The target is a helix-turn-helix domain-containing protein from Hyphomicrobiales, and the sequence used here may represent just one of its domains.

Target sequence: MSRQKLFNIFSIKFNHTYHLGVWVNLTSEHLRAARALLRWEQTELANKSGVSKPTVARLEAKPGVISAHGPTIAALRSALEHAGIEFLNDGRPGVRLTPRGEV

The binder is a nanobody (VHH), numbered sequentially along its chain, and it starts as: QVQLVESGGGLVQPGGSLRLSCAASGFTFSESSMYWVRQAPGKGPEWLSHMGFLSGEGKYTDSVKGRFTISRDNAKNTLYLQMNSLKPDDTAVYYCVAFAFDGRVNEYWGQGTQVTVSS

Folding the sequences together gives this model.
Amino acid sequence: MSRQKLFNIFSIKFNHTYHLGVWVNLTSEHLRAARALLRWEQTELANKSGVSKPTVARLEAKPGVISAHGPTIAALRSALEHAGIEFLNDGRPGVRLTPRGEV
Amino acid sequence: QVQLVESGGGLVQPGGSLRLSCAASGFTFSESSMYWVRQAPGKGPEWLSHMGFLSGEGKYTDSVKGRFTISRDNAKNTLYLQMNSLKPDDTAVYYCVAFAFDGRVNEYWGQGTQVTVSS
């Protein structure tokens, strides 16, 4: 990754830590429900997402929409989606476990 | 090595259309969550659109909903953004971002493609 790429990515990641758009919203309830469906502890979510366990714990402790950098939110979503979680947002929050067709 | 290469940007008049492409290699594209992110001059980044790999449903921020369409072609390892009804406010560098799994989630960014909407 070139120095210009790193600078651009750094600027993007650190300039916007809140309010990344309503459609990227995850709630602490989404995270906890998804972990319950997968039978994952917070440590497993941390390991799979690359988000530190203290950060996972902090985000789950405060009810409602989690407050984190966009890449952090996306990493958490991706880890859970890879394990088969589908997020049901848009005013009717929920999660479901969906079989992975590629496996 | 992972690569994400955006293309299809350029100069277009207001009301025009562009289709952006993002060619991916070096990771399992079909199991990756994909995003389009733009950064306008002097502004912070805007995470415009998302497509996961389970449902294939695209998600959009309000500023582009109804005008932009995200799609993917897993056979070609390519992500697309169809941009219609372009406005001067859409002027930005557009980045393709992948969150791919290889034992854990890894985040990858393209170099971006410039879109300029101007009379």

The site is largely helical. Target residues P71, A74 and A75 form a nonpolar patch, with L20 and W23 providing more hydrophobic surface, while K48, S78, E81 and R100 offer polar partners. The nanobody covers this site with all three CDR loops and part of its framework. All structures and outcomes here are computed, so each verdict comes from a prediction and none from an experiment.

## Candidate 1: S30→T

In CDR1, S30→T makes no appreciable difference in silico. Neither serine nor threonine keeps a lasting contact with the target, so the added methyl group seems to have nothing to engage. The starting design remains the running best.

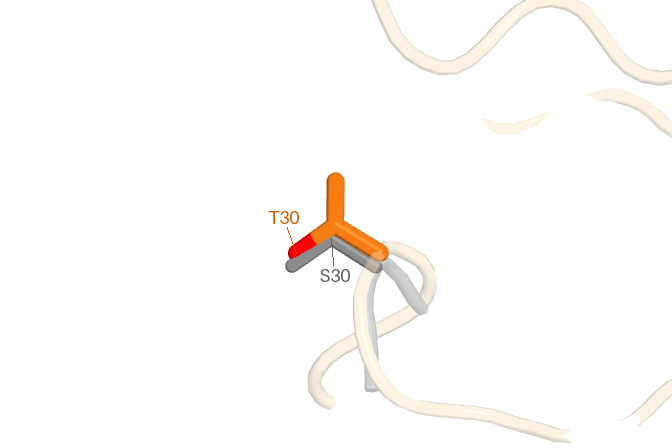
S30→T, with the old side chain gray and the new one orange; target residues, blue in close-ups, are too distant to appear here. Dashes in these pictures mark polar contacts in a single prediction; the text goes by what most predictions agree on, which may be fewer bonds.

## Candidate 2: F99→I

The CDR3 change F99→I is predicted to destabilize the complex severely. F99 lies against the target's P71, A74 and A75, and its backbone hydrogen-bonds to target S78. With isoleucine, the binder cannot be placed reliably. A broad ring probably covers these small residues in a way that a branched chain cannot, and F99 stays.

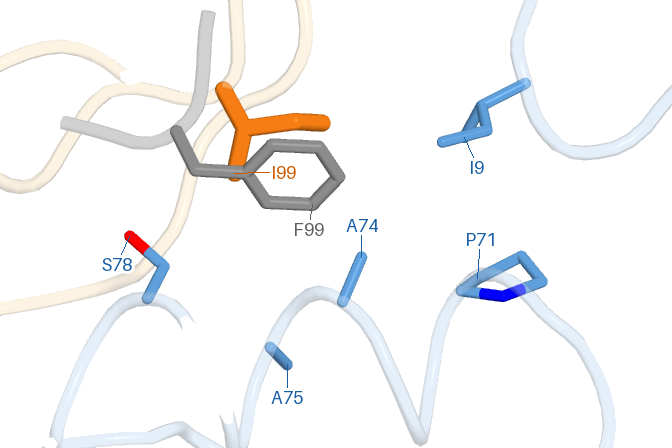
F99→I beside target P71, A74, A75 and S78.

## Candidate 3: Y35→Q

Y35→Q, in CDR1, is expected to hurt greatly. Tyrosine rests on target W23 and A74, whereas the glutamine variant has no dependable bound arrangement. A flexible amide is plausibly a poor substitute for a ring between these hydrophobic neighbors. The change is dropped.

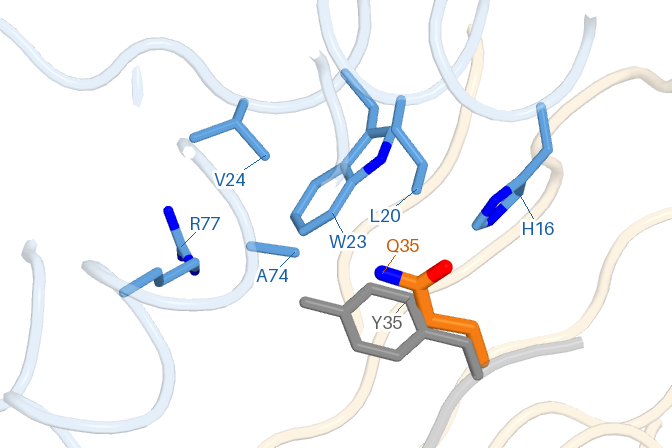
Y35→Q among target L20, W23, A74 and R77.

## Candidate 4: G103→K

With G103→K in CDR3, the candidate underperforms the running best by a wide margin in silico. Glycine only grazes target K48, and the lysine variant yields no trustworthy complex. Repulsion between the lysines is conceivable, but the loop may simply need glycine's small size or backbone freedom. G103 is retained.

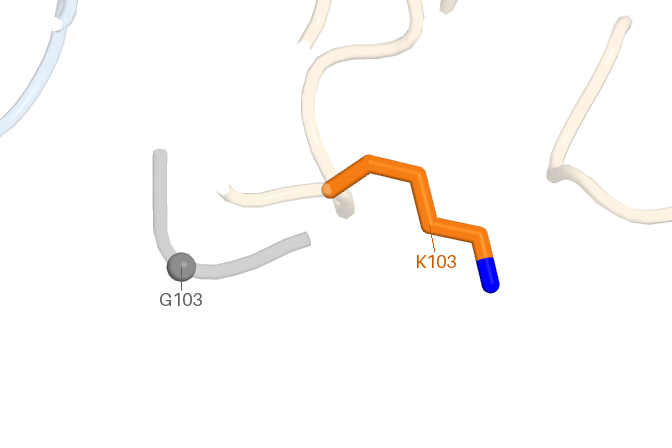
G103→K overlaid on the earlier design's pose, with no target residue near enough to draw.

## Candidate 5: E107→F

E107→F, also in CDR3, is predicted to impair binding. Glutamate touches target P71, but phenylalanine finds no stable partner, and the binder shifts. In its framework, W109 exchanges target I9 for F7, while P45 and Y95 lose target I12. The extra hydrophobic surface apparently does not pay for this rearrangement, and the starting design stands.

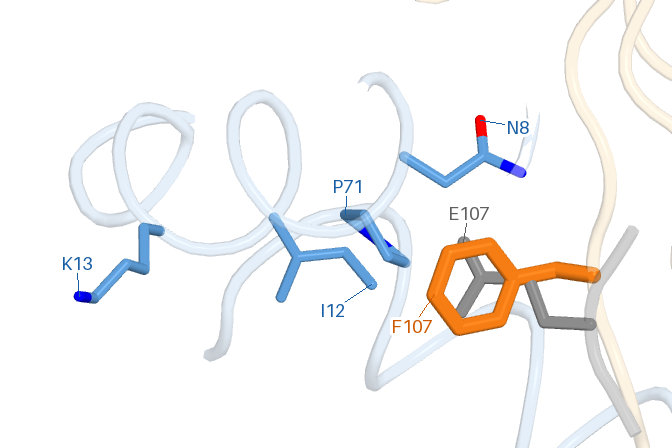
E107→F near target N8, I12, K13 and P71.

## Candidate 6: H50→F

In CDR2, H50→F is predicted to stabilize the complex. Histidine contacts target W23 alone, while phenylalanine also reaches V24 and R77. The backbones of binder F53 and L54 gain hydrogen bonds to target E81, although binder Y35 and W109 lose target W23 and I9, respectively. A nonpolar side chain probably suits the target's indole ring and the aliphatic stem of its arginine better than histidine does, and it may help seat the loop. This candidate becomes the running best.

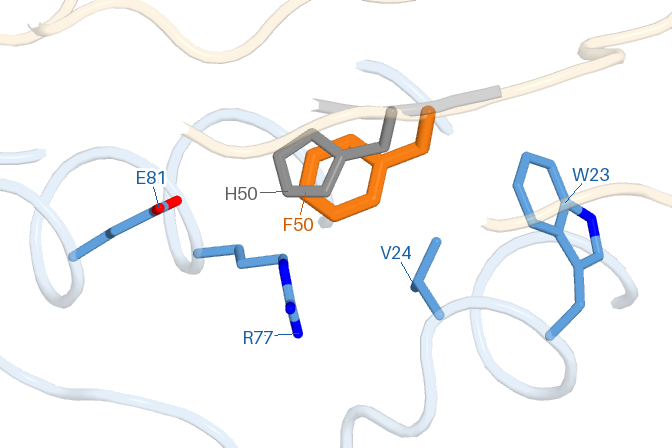
H50→F with target W23, V24, R77 and E81.

## Candidate 7: G52→H

Adding G52→H in CDR2 is expected to hurt badly. Glycine makes only glancing contact with target E81, and with histidine no convincing complex emerges. A ring here may crowd the place where binder S33, F53 and L54 hydrogen-bond to that glutamate, or it may distort the loop. Glycine stays.

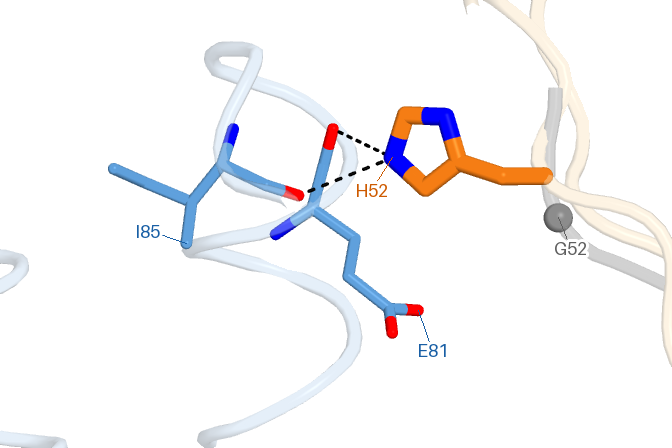
G52→H next to target E81 and I85.

## Candidate 8: R104→F

The CDR3 change R104→F is predicted to impair binding sharply and is discarded. Arginine lies against target K48, while the phenylalanine variant cannot be positioned with confidence. That contact alone does not explain so large a loss, though a flexible, charged side chain may suit this polar surface better than a hydrophobic ring.

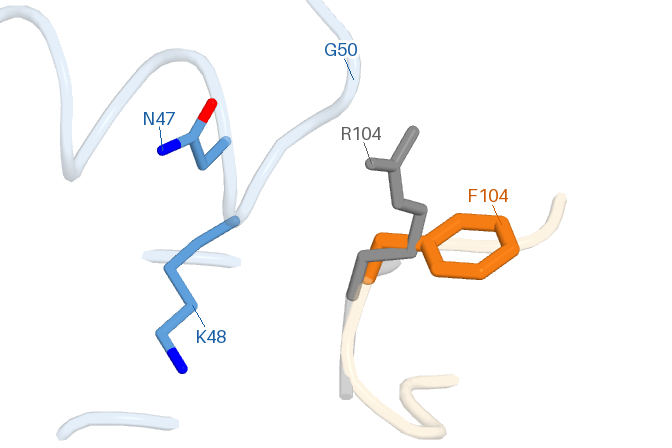
R104→F alongside target N47, K48 and G50.

## Candidate 9: G103→Y

G103→Y, in CDR3, underperforms heavily in silico. The glycine design brushes target K48, but the tyrosine variant has no reliable placement. Since a neutral ring and a charged chain both fare poorly, a need for space or an unusual backbone conformation is a likelier explanation than charge. The running best is unchanged.

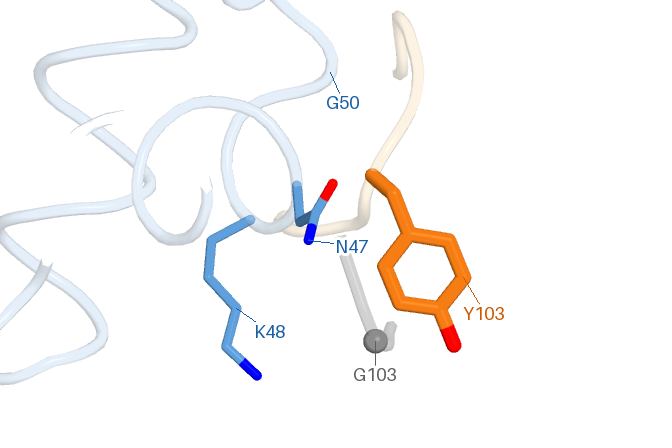
G103→Y overlaid on the earlier design's pose, with target N47, K48 and G50.

## Candidate 10: F53→A

In CDR2, F53→A is predicted to destabilize the complex. Phenylalanine covers target E81 and H82, whereas alanine scarcely reaches E81, and the backbone hydrogen bonds from binder positions 53 and 54 disappear. The binder shifts, bringing its Y35 and W47 against target W23 while W47 leaves target L20. The ring seems to help hold CDR2 in place, and it is kept.

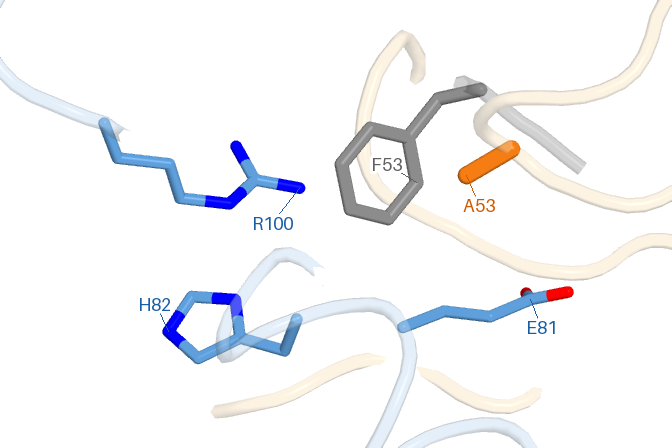
F53→A facing target E81, H82 and R100.

## Candidate 11: F53→Y

At the same position, F53→Y is expected to hurt. Tyrosine preserves the packing against target E81 and H82 and hydrogen-bonds to their backbones. However, binder L54 loses its backbone bond to E81 and its contact with target G84. The new bonds may come at the expense of the neighbor's fit, and the change is set aside.

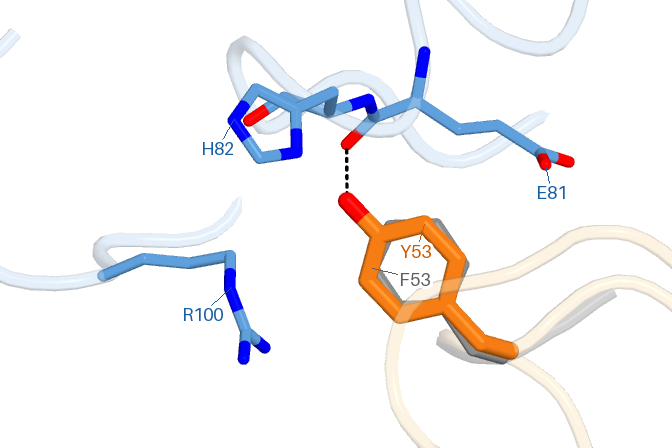
F53→Y beside target E81, H82 and R100.

## Candidate 12: F53→R

F53→R underperforms the running best in silico. Arginine still lies against target E81 and H82, but it bonds to the glutamate's backbone without forming a salt bridge. Binder L54 lets go of E81, and binder F50 loses target V24. All three replacements of F53 cost L54 its backbone bond, which suggests that phenylalanine best supports this loop geometry. F53 remains.

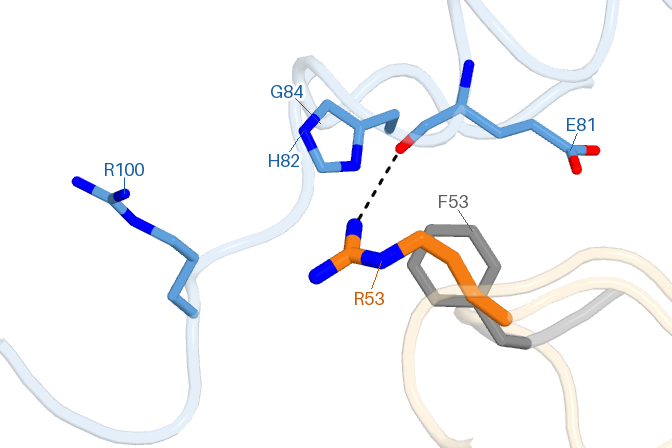
F53→R with target E81, H82, G84 and R100.

## Candidate 13: F50→I

The CDR2 change F50→I is predicted to improve binding. Isoleucine keeps the contacts with target W23 and R77 and gives up V24, so the contacts alone do not explain the gain. The progression from histidine through phenylalanine to isoleucine suggests that hydrophobicity and fit matter here more than aromaticity. I50 is carried forward in the new running best.

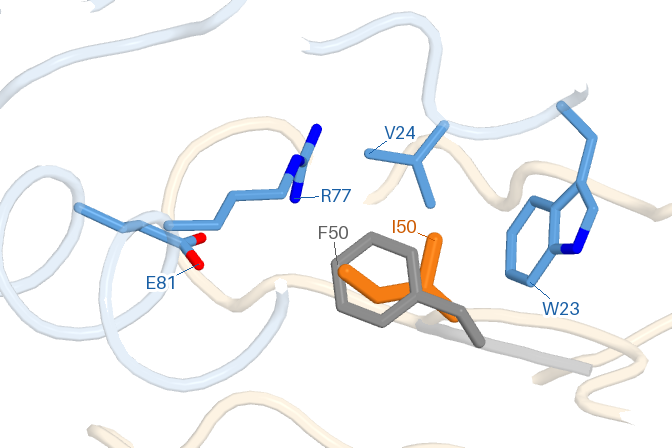
F50→I among target W23, V24, R77 and E81.

## Candidate 14: F99→I

Made alongside I50, F99→I is predicted to destabilize the complex greatly. Once again, replacing the ring that spans target P71, A74 and A75 leaves no credible bound arrangement. The altered CDR2 apparently cannot compensate for this loss in CDR3, and the change is dropped.

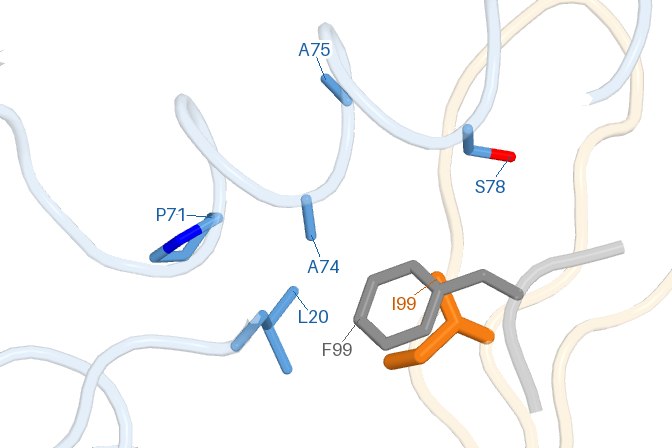
F99→I near target L20, P71, A74, A75 and S78.

## Candidate 15: K59→Y

K59→Y, in CDR2, is expected to hurt severely. Lysine lies against target W23, whereas tyrosine contacts target N89 instead, and the backbone of binder W47 loses a hydrogen bond to W23. Lysine's methylene chain and positive charge both suit an indole ring, so it may help secure this part of the site. K59 is retained.

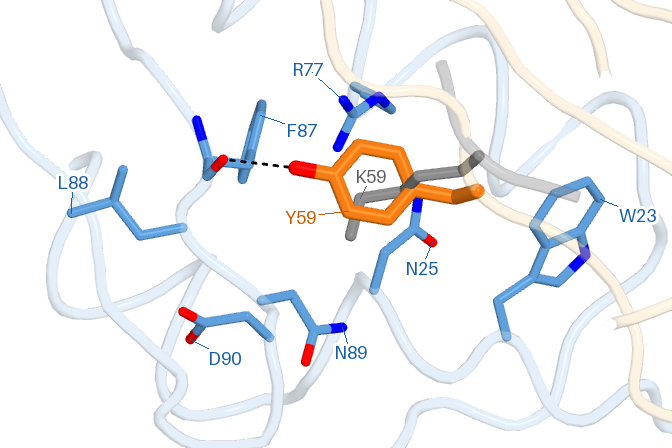
K59→Y with target W23, N25, R77 and N89 among its surroundings.

## Candidate 16: F99→L

In CDR3, F99→L is predicted to impair binding drastically and is not kept. Leucine retains target A74 but loses P71, A75 and the backbone bond to S78. The binder shifts, and its E31 trades a salt bridge with target R100 for a backbone hydrogen bond to H82. Binder S33 and Y35 also lose target E81 and L20, respectively. Taken with the isoleucine results, this implies that position 99 needs the ring's size and shape as well as its hydrophobicity.

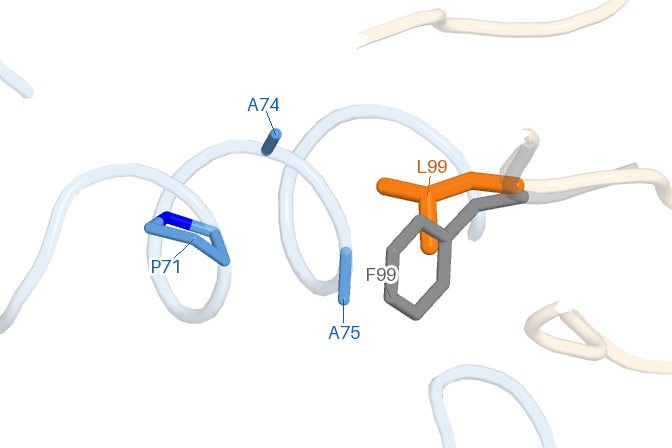
F99→L with target P71, A74 and A75, the old binder overlaid on the new pose.

## Candidate 17: Y35→F

The CDR1 change Y35→F underperforms in silico. Without its hydroxyl, the ring keeps target A74 but loses L20, and binder W109 parts from target I12. No hydrogen bond to the target is evident for that hydroxyl, so it may contribute reach or orientation. Glutamine's larger penalty, albeit in an earlier design, suggests that the ring matters too. Y35 stays.

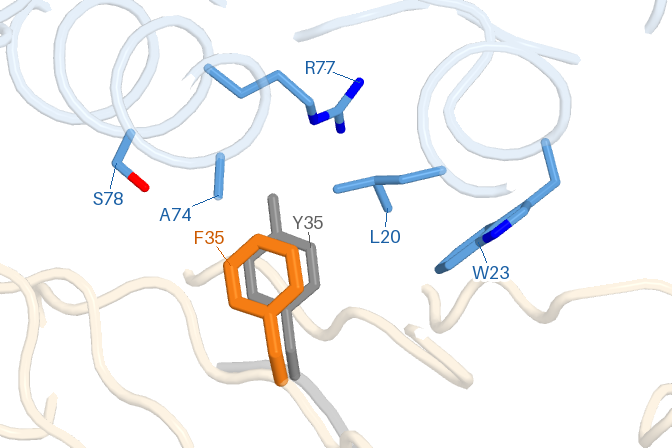
Y35→F amid target L20, W23, A74, R77 and S78.

## What the target wants

The best design overall is candidate 13, which differs from the start only by H50→I and far outperforms it in silico. Its interface is predicted with moderate confidence.

Final sequence: QVQLVESGGGLVQPGGSLRLSCAASGFTFSESSMYWVRQAPGKGPEWLSIMGFLSGEGKYTDSVKGRFTISRDNAKNTLYLQMNSLKPDDTAVYYCVAFAFDGRVNEYWGQGTQVTVSS

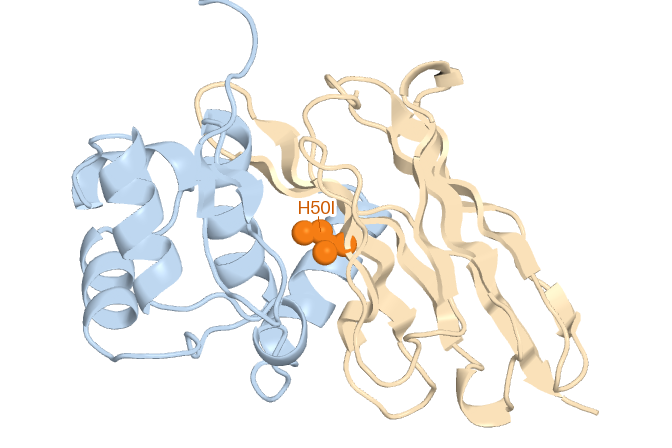
The final complex, with the target pale blue, the binder pale orange and the H50→I side chain as orange spheres.

The predictions favor a hydrophobic side chain at binder position 50 against target W23 and R77, with isoleucine the best of those tried. Elsewhere they favor particular rings: binder F99 over target P71, A74 and A75, binder Y35 against target L20 and A74, and binder F53 on target E81 and H82. Around these, the preferred design keeps its K59 on target W23 and its R104 on target K48, along with its E107 and the CDR2 backbone bonds to target E81.

The predictions disfavor bulky replacements for binder G52 and G103, aliphatic substitutes for F99, and the aromatic residues tried in place of K59, R104 and E107. Even adding a hydroxyl at position 53 or removing one at position 35 is expected to weaken binding.